# Shaping a minibinder against a cyanobacterial MMADHC protein

An arginine projects from a target helix, just past three consecutive prolines and one turn from a lysine. It marks the site on methylmalonic aciduria and homocystinuria type D protein (MMADHC) from Cyanophyceae, which a 69-residue minibinder faces with its strands.

Target: MEYSIHPPSPFIEQHWQSLLPDWSTPVLSLLIILQRSPACLIHDTSTSEQSKQYLRDRFIQLAQPIVEYLNQHRHRAEIFDPQTGFPYSSPHHRTPLNDVAVVHASLGYRLEQHGHCYCLLHPIWGTSVYPSIVMATVPPPLLHRLTMKLLQEAGGTH

Starting binder: VLRLTIKLPGLRIDIEILIYEDDGDTLIIIAITIYIYDERLGRYIRYIRYIVFDSKGRVTWTPPRYYDN

Computed backbone of the complex, before any changes:
């Protein structure tokens, strides 16, 4: 698993109100979490779907403490559900997030076409990568400070 | 919040000073956004940099990456 902190991509900077209709404050930072899959994710198999479900659940478990901390401290943060592209805590949906496009824009990772879709190409893991996004109303330096602290507390026993 | 915008032909600079409290520490974050018109692409290219002041002094911030295998 790796993570990185970014300013909003140009798309998010321009369209955050469509992505987060309940927000009155713009997105100032992204947390991108990338997880390596033990199984190939580019095929629609039961093994592929089970791996995606596991990685989704792990992402939500890791990200929720960060979101809760920010909301408790008079800021906003939201998990985007990698399965649906919609806010995890808000069922009101206008535009789903394309998390692969966010990673491409923010990290410059290439896209690879497989069948009818584009997959993210990780420089080390290839197409065995599961992208996930948190958005926040604090600038990247503060989100980074909090992410380091909270991920270390949640399970940084390595 | 203090905001300054400088506009020139093919160049825009936005400077924002943001103040936050975290764990009783005051953070002053200077966000510098530079837009440069790229004639080849026919659009502005955005560059953003942050300068952070905390109780330990000034720090230039670069987005980190962490690998945890």
């Amino acid at each position: 698993m790796e993570y990185s902190i970014h300013p909003p991509s140009p798309f998010i900077e321009q369209h955050w109100q469509s992505l987060l209709p309940d927000w009155s404050t713009p997105v100032l930072s992204l947390l991108i979490i990338l997880q390596r899959s033990p199984a190939c994710l580019i095929h629609d198999t039961s093994t592929s779907e089970q791996s995606k479900q596991y990685l989704r659940d792990r992402f939500i478990q890791l990200a929720q403490p960060i979101v809760e901390y920010l909301n408790q401290h008079r800021h906003r943060a939201e998990i985007f559900d990698p399965q649906t592209g919609f806010p995890y805590s808000s069922p009101h949906h206008r535009t789903p997030l394309n998390d692969v496009a966010v990673v491409h824009a923010s990290l410059g990772y290439r896209l690879e076409q497989h069948g009818h879709c584009y997959c993210l190409l990780h420089p080390i893991w290839g197409t065995s990568v599961y992208p996930s996004i948190v958005m926040a109303t604090v600038p990247p330096p503060l989100l980074h400070r909090l992410t380091m602290k909270l991920l270390q507390e949640a399970g940084g026993t390595h | 919040v203090l905001r300054l915008t400088i506009k020139l032909p093919g160049l825009r600079i936005d400077i924002e000073i943001l103040i936050y409290e975290d764990d009783g520490d005051t953070l002053i974050i200077i966000a510098i956004t530079i837009y440069i018109y790229d004639e080849r692409l026919g659009r502005y290219i955005r560059y953003i940099r942050y300068i952070v002041f905390d109780s330990k002094g000034r720090v230039t911030w670069t987005p980190p990456r962490y690998y945890d295998n």

All structures and binding changes here come from a model's predictions, not from measurement. Each round makes swaps in the template, the best design so far. Swaps always refer to the binder, and residues with three-letter names are the target's unless marked as the binder's.

1. What do D23S, P63A and D68E do, replacing a salt bridge to Lys149, a glancing contact with Ile5 and a backbone pairing with Met1? They are predicted to destabilize the complex severely. The binder cannot be placed reliably, so the cause stays open.

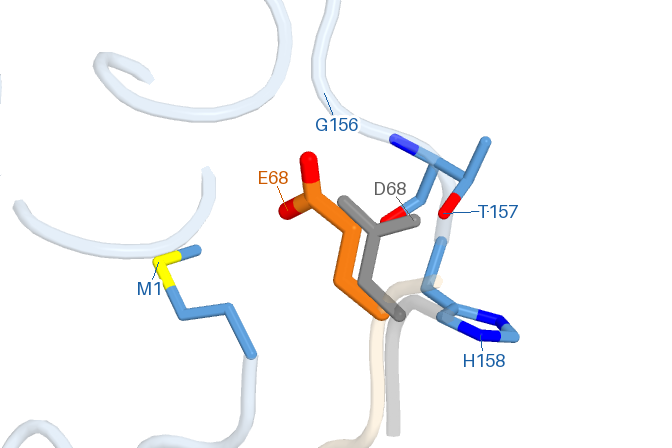
D68E near Met1 and His158, with the old side chain gray, the new one orange and target residues blue. Dashes in these pictures mark polar contacts in a single prediction; the text goes by what most predictions agree on, which may be fewer bonds.

2. Can R46K stand in for an arginine that forms a salt bridge with Glu13 and hydrogen-bonds to the Pro8 backbone? It comes out behind in the prediction. Lysine keeps the bridge but loses the backbone bond, suggesting that arginine's branched tip serves both partners at once.

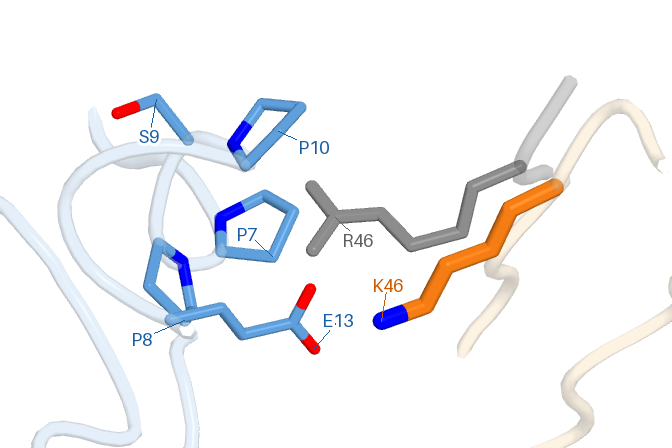
R46K beside Pro8 and Glu13.

3. How do L2I, away from the interface, and L27I, at a leucine resting against Arg145, fare? The modelled interface improves, and both enter the template. Position 27 still meets Arg145 and position 2 still has no steady partner, so the contacts do not explain the gain.

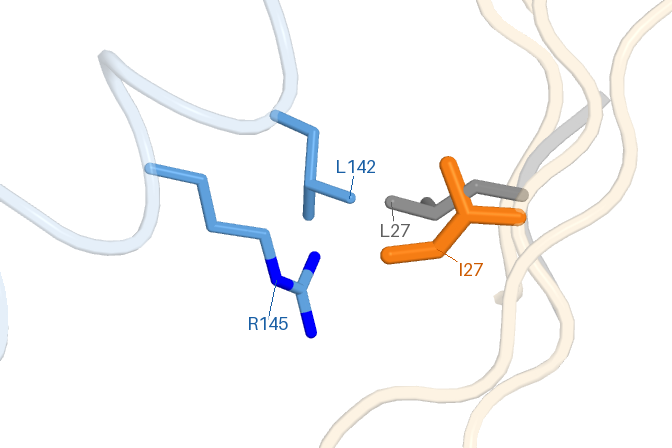
L27I beside Leu142 and Arg145.

4. What follows Y20D and Y67L, when the first tyrosine touches His75, Pro139 and Leu142 and the second holds Tyr3 and His144? The predicted effect is strongly negative. Aspartate hydrogen-bonds to His75 and touches Leu142 but leaves Pro139, while leucine finds no lasting contact. Losing either ring could be responsible.

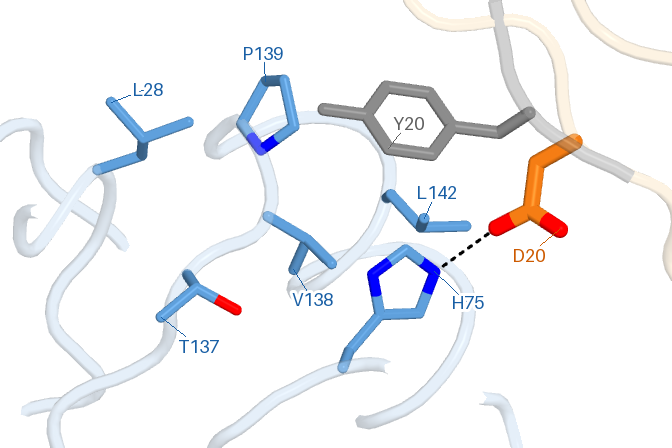
Y20D among His75, Pro139 and Leu142.

5. What about R46G, at the partner of Pro8 and Glu13, with W61E, at a tryptophan against Ile5, Pro140, Pro141 and His144? The pair is predicted to diminish binding greatly. No dependable arrangement emerges, though removing a salt bridge and putting charge by a nonpolar patch are both plausible costs.

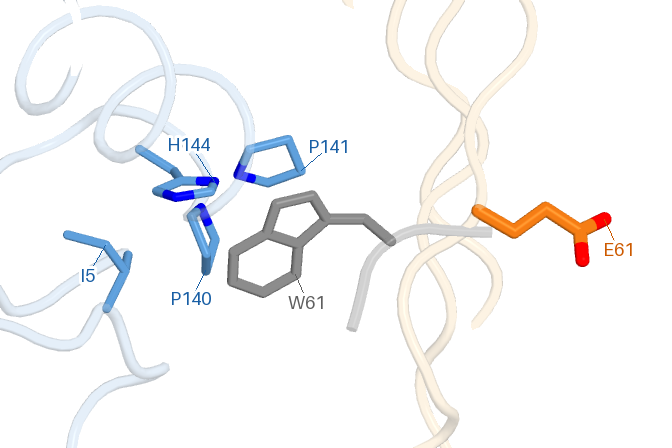
W61E near Ile5, Pro140, Pro141 and His144.

6. How does the template take R46F, Y67L and N69Y, whose old residues meet Pro8 and Glu13, Tyr3 and His144, and Met1, respectively? The modelled interface deteriorates sharply. The binder shifts and its new tyrosine reaches Pro10, but positions 46 and 67 disengage, which probably outweighs that contact.

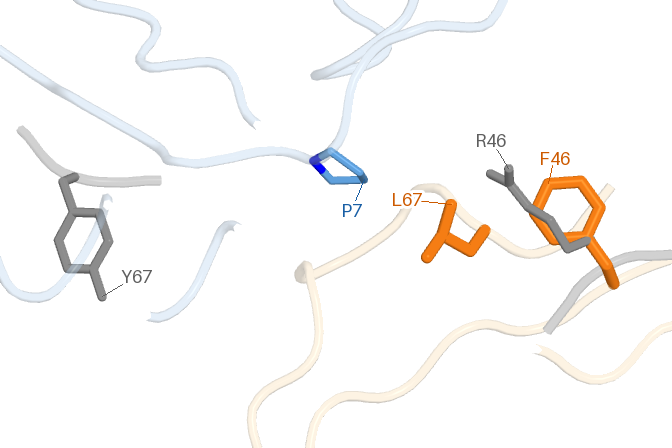
Y67L and R46F near Pro7, with the old binder laid onto the new pose.

7. What if R46E alone reverses the charge facing Pro8 and Glu13? It falls far behind in the prediction. The new glutamate sits close to Glu13, likely repelling it, and binder Tyr35 also loses its hydrogen bond to that residue.

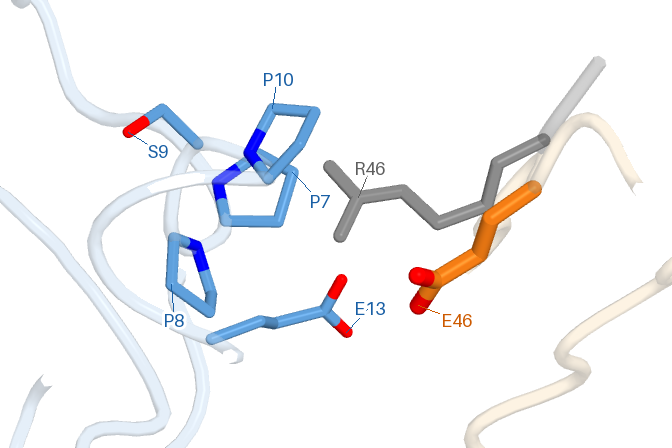
R46E beside Pro8 and Glu13.

8. What happens when R46K, at the Pro8 and Glu13 contact, joins Y50H, over Pro140 and Pro141, and Y66D, at a tyrosine bonded to Tyr109? The predicted effect is large and negative. The binder's placement is uncertain. R46K alone costs less in round 2, so the tyrosine swaps probably add to the damage.

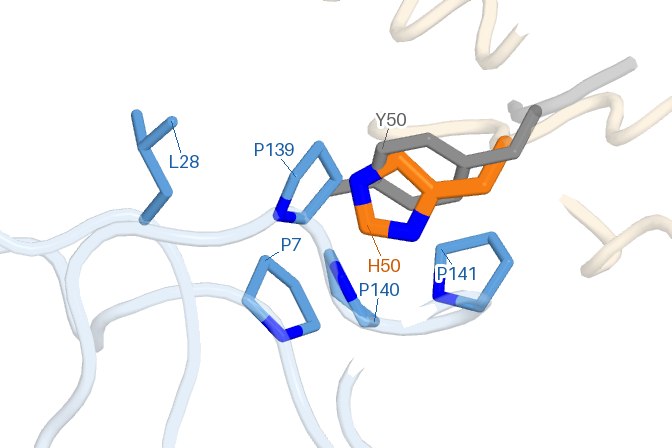
Y50H near Pro140 and Pro141, with the variant laid onto the earlier pose.

9. Where do Y20W, D22T and Y66D lead, given that position 20 touches His75, Pro139 and Leu142, position 22 engages Tyr69, Arg145 and Lys149, and position 66 meets Tyr109? They are predicted to diminish binding. In a shifted pose, tryptophan touches His75, Val138 and Leu142, while the other two let go. Binder Asp23 and Asp25 also lose their salt bridges, so weaker charge pairing may contribute.

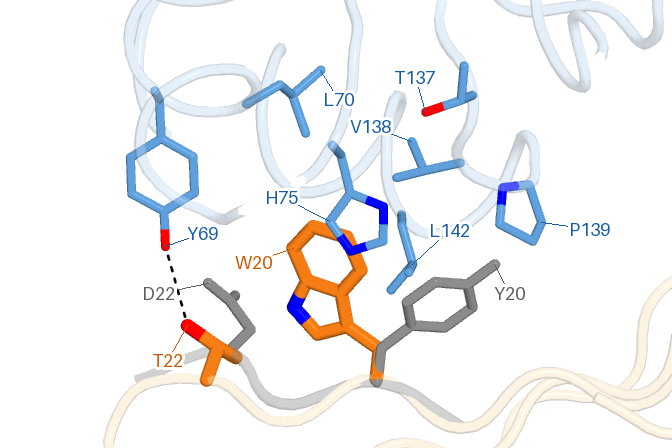
Y20W and D22T near Tyr69, His75, Val138 and Leu142.

10. What does R65Y do to a position that only grazes Tyr3 and Ser4? It is predicted to stabilize the complex and joins the template. The binder resettles, with the tyrosine lying against His6 and Pro7 and hydrogen-bonding to the Ile5 backbone. Binder Tyr50 gains Pro7 and Pro139, and binder Tyr67 bonds to the Pro7 backbone. Aromatic faces fit well against proline rings, which may favor this pose.

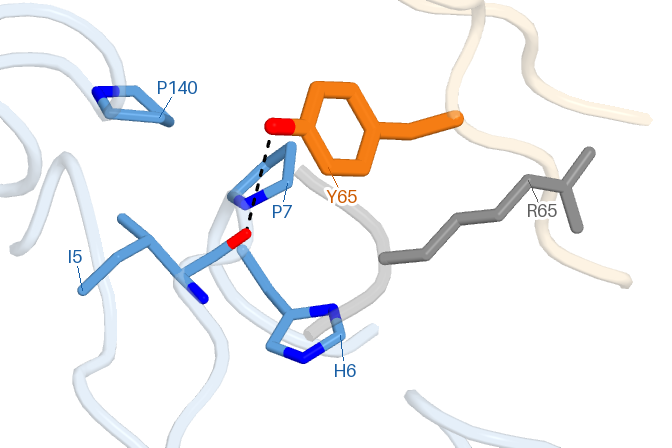
R65Y by Ile5, His6 and Pro7, with the old binder laid onto the new pose.

11. Does D22W suit a spot where aspartate hydrogen-bonds to Tyr69 and bridges Arg145 and Lys149? The modelled interface deteriorates. Tryptophan lies against Tyr69, Leu70 and Leu142, but those bridges vanish, as does the one from binder Asp25. The added nonpolar contact apparently cannot repay them.

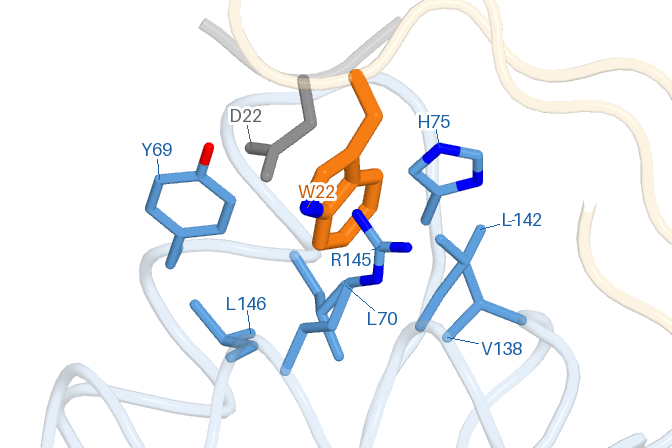
D22W among Tyr69, Leu70, Leu142 and Arg145.

12. How does I27E fare, putting an acid where isoleucine leans on Arg145? It is predicted to destabilize the complex markedly. Glutamate forms a salt bridge with Arg145, but binder Asp22 and Asp25 lose theirs. The extra acid seems to compete for an arginine that already has partners.

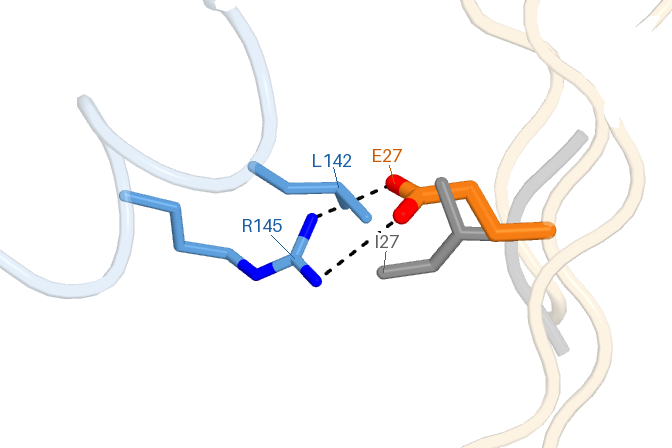
I27E beside Leu142 and Arg145.

13. What comes of D22E, lengthening the acid that meets Tyr69, Arg145 and Lys149? The variant lands far behind in the prediction. Glutamate retains only Arg145, and binder Asp25 loses its bridge. Reach evidently matters here as well as charge.

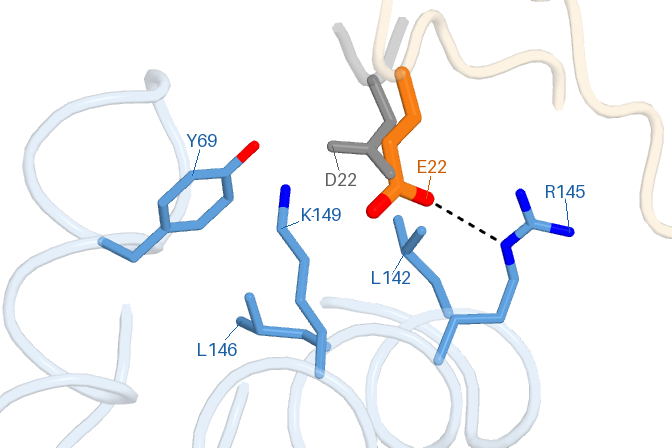
D22E near Tyr69, Arg145 and Lys149.

14. What results from L18R, at a leucine touching Pro139, together with I6L and Y44F, at positions without steady target contact? The trio is predicted to boost binding and is carried into the template. Arginine lies along Leu28, binder Ile29 gains Leu142, and positions 6 and 44 stay off the target. Arginine's long stem may help, but no swap is tested alone.

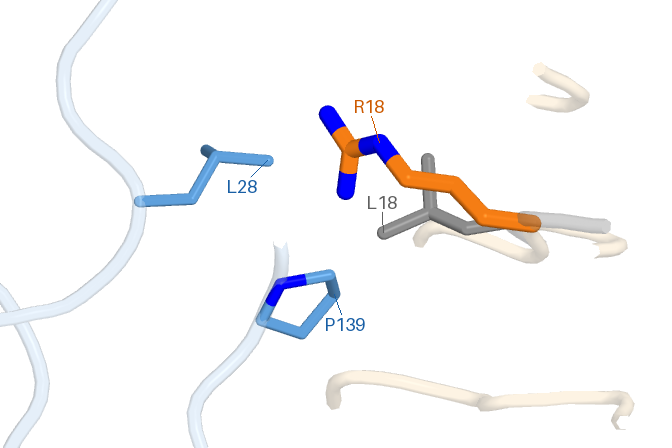
L18R beside Leu28 and Pro139.

15. How do I29M, over Pro139, Pro141 and Leu142, and Y67M, at a tyrosine against Pro7, Ser9, Pro10 and Ala105, turn out? The modelled interface deteriorates badly. Position 29 keeps its partners, but the pose moves and position 67 pairs with the Tyr3 backbone instead. Binder Tyr65 loses its Ile5 bond, hinting that the replaced tyrosine helps hold this strand in place.

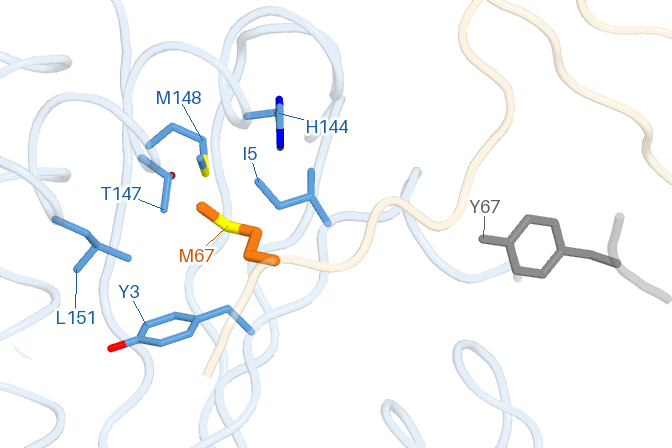
Y67M near Tyr3, Ile5, His144 and Met148, with the old binder laid onto the new pose.

16. What if Y65R restores arginine where tyrosine meets Ile5, His6 and Pro7? The predicted effect is negative. The binder shifts, arginine hydrogen-bonds to Tyr109, and binder Tyr50 leaves Pro7 and Pro139. This mirrors round 10 and supports the idea that the ring at 65 sets the pose.

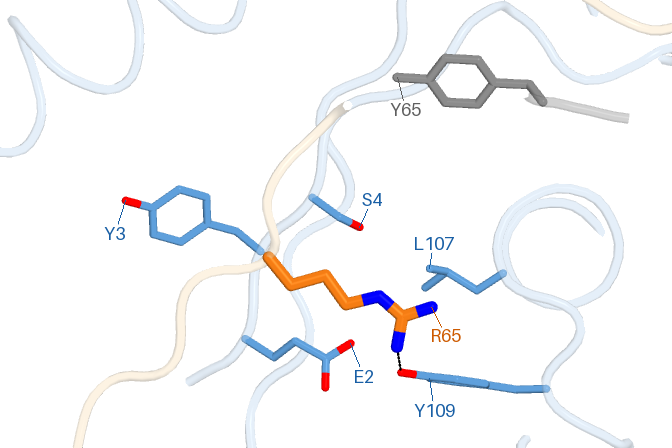
Y65R near Tyr3 and Tyr109, with the old binder laid onto the new pose.

17. What do I27A, Y35N and Y50W bring, at residues meeting Arg145, Glu13, and Pro7 plus the Pro139–Pro141 run, respectively? They are predicted to diminish binding steeply. With no trustworthy placement, the two smaller side chains and the bulkier ring all remain suspects.

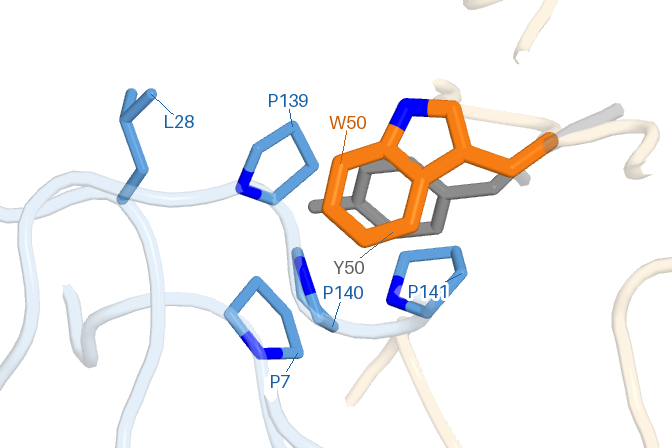
Y50W near Pro7, Pro139, Pro140 and Pro141.

18. How about I29W, over Pro139, Pro141 and Leu142, with Y35N and R46I, at two partners of Glu13? This set comes out far behind in the prediction. The pose is unresolved, but crowding at the prolines and lost polar bonds to Glu13 are possible causes.

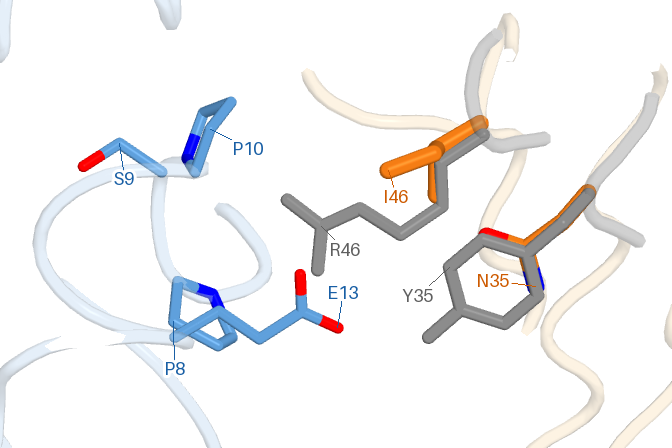
R46I and Y35N near Pro8 and Glu13, with the variant laid onto the earlier pose.

19. What follows D22Q, at the partner of Tyr69, Arg145 and Lys149, with R46T, facing Pro8 and Glu13, and Y67H, along Pro7, Ser9, Pro10 and Ala105? Together they are predicted to destabilize the complex greatly. Glutamine only brushes the target, threonine loses touch, and histidine pairs with Tyr3 as the binder moves. Several lost anchors probably share the blame.

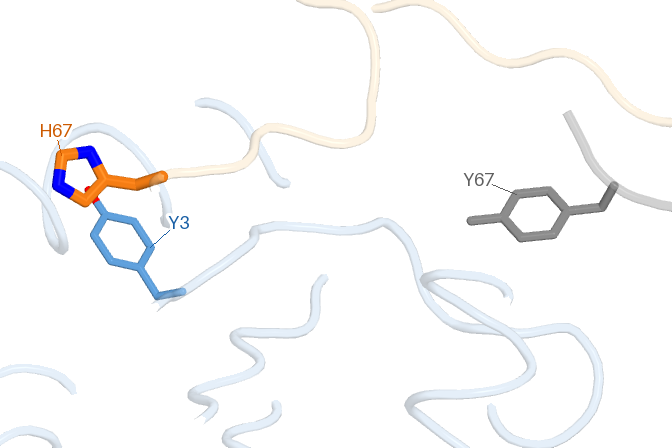
Y67H beside Tyr3, with the old binder laid onto the new pose.

The best design is the template from round 14, carrying L2I, I6L, L18R, L27I, Y44F and R65Y. It comes out far ahead of the start in the prediction, with a confidently modelled interface.

Final binder: VIRLTLKLPGLRIDIEIRIYEDDGDTIIIIAITIYIYDERLGRFIRYIRYIVFDSKGRVTWTPPYYYDN

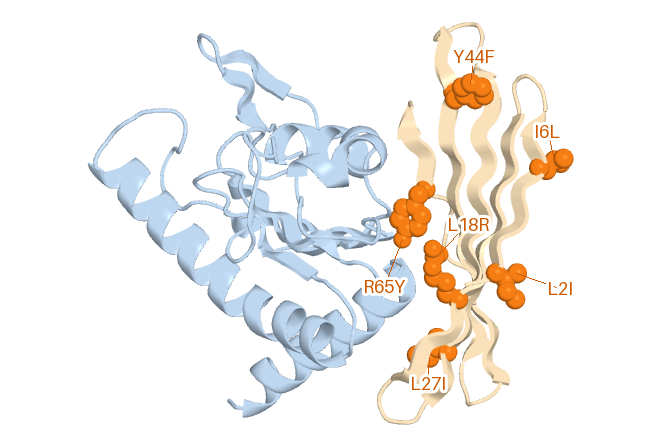
The whole final complex, with the target pale blue, the binder pale orange and side chains that differ from the start as orange spheres.

The predictions favor a binder that covers the target's prolines with rings and nonpolar side chains while matching the nearby charges. Binder Tyr20, Ile29, Tyr50 and Val52 cover the target's Pro139–Leu142 stretch. Binder Ile48, Tyr65 and Tyr67 gather around the target's Pro7, and the tyrosine at 65 has the most direct support.

Facing Arg145 and Lys149, the predictions favor a short acid at binder position 22, backed by aspartates at 23 and 25 and a nonpolar residue at 27. Facing Glu13, they favor arginine at 46, which also reaches the Pro8 backbone, with a hydrogen bond from tyrosine at 35. They argue against lengthening or neutralizing the acid at 22, adding an acid at 27, replacing the tyrosine at 65 with arginine, or giving up the arginine at 46, even for lysine.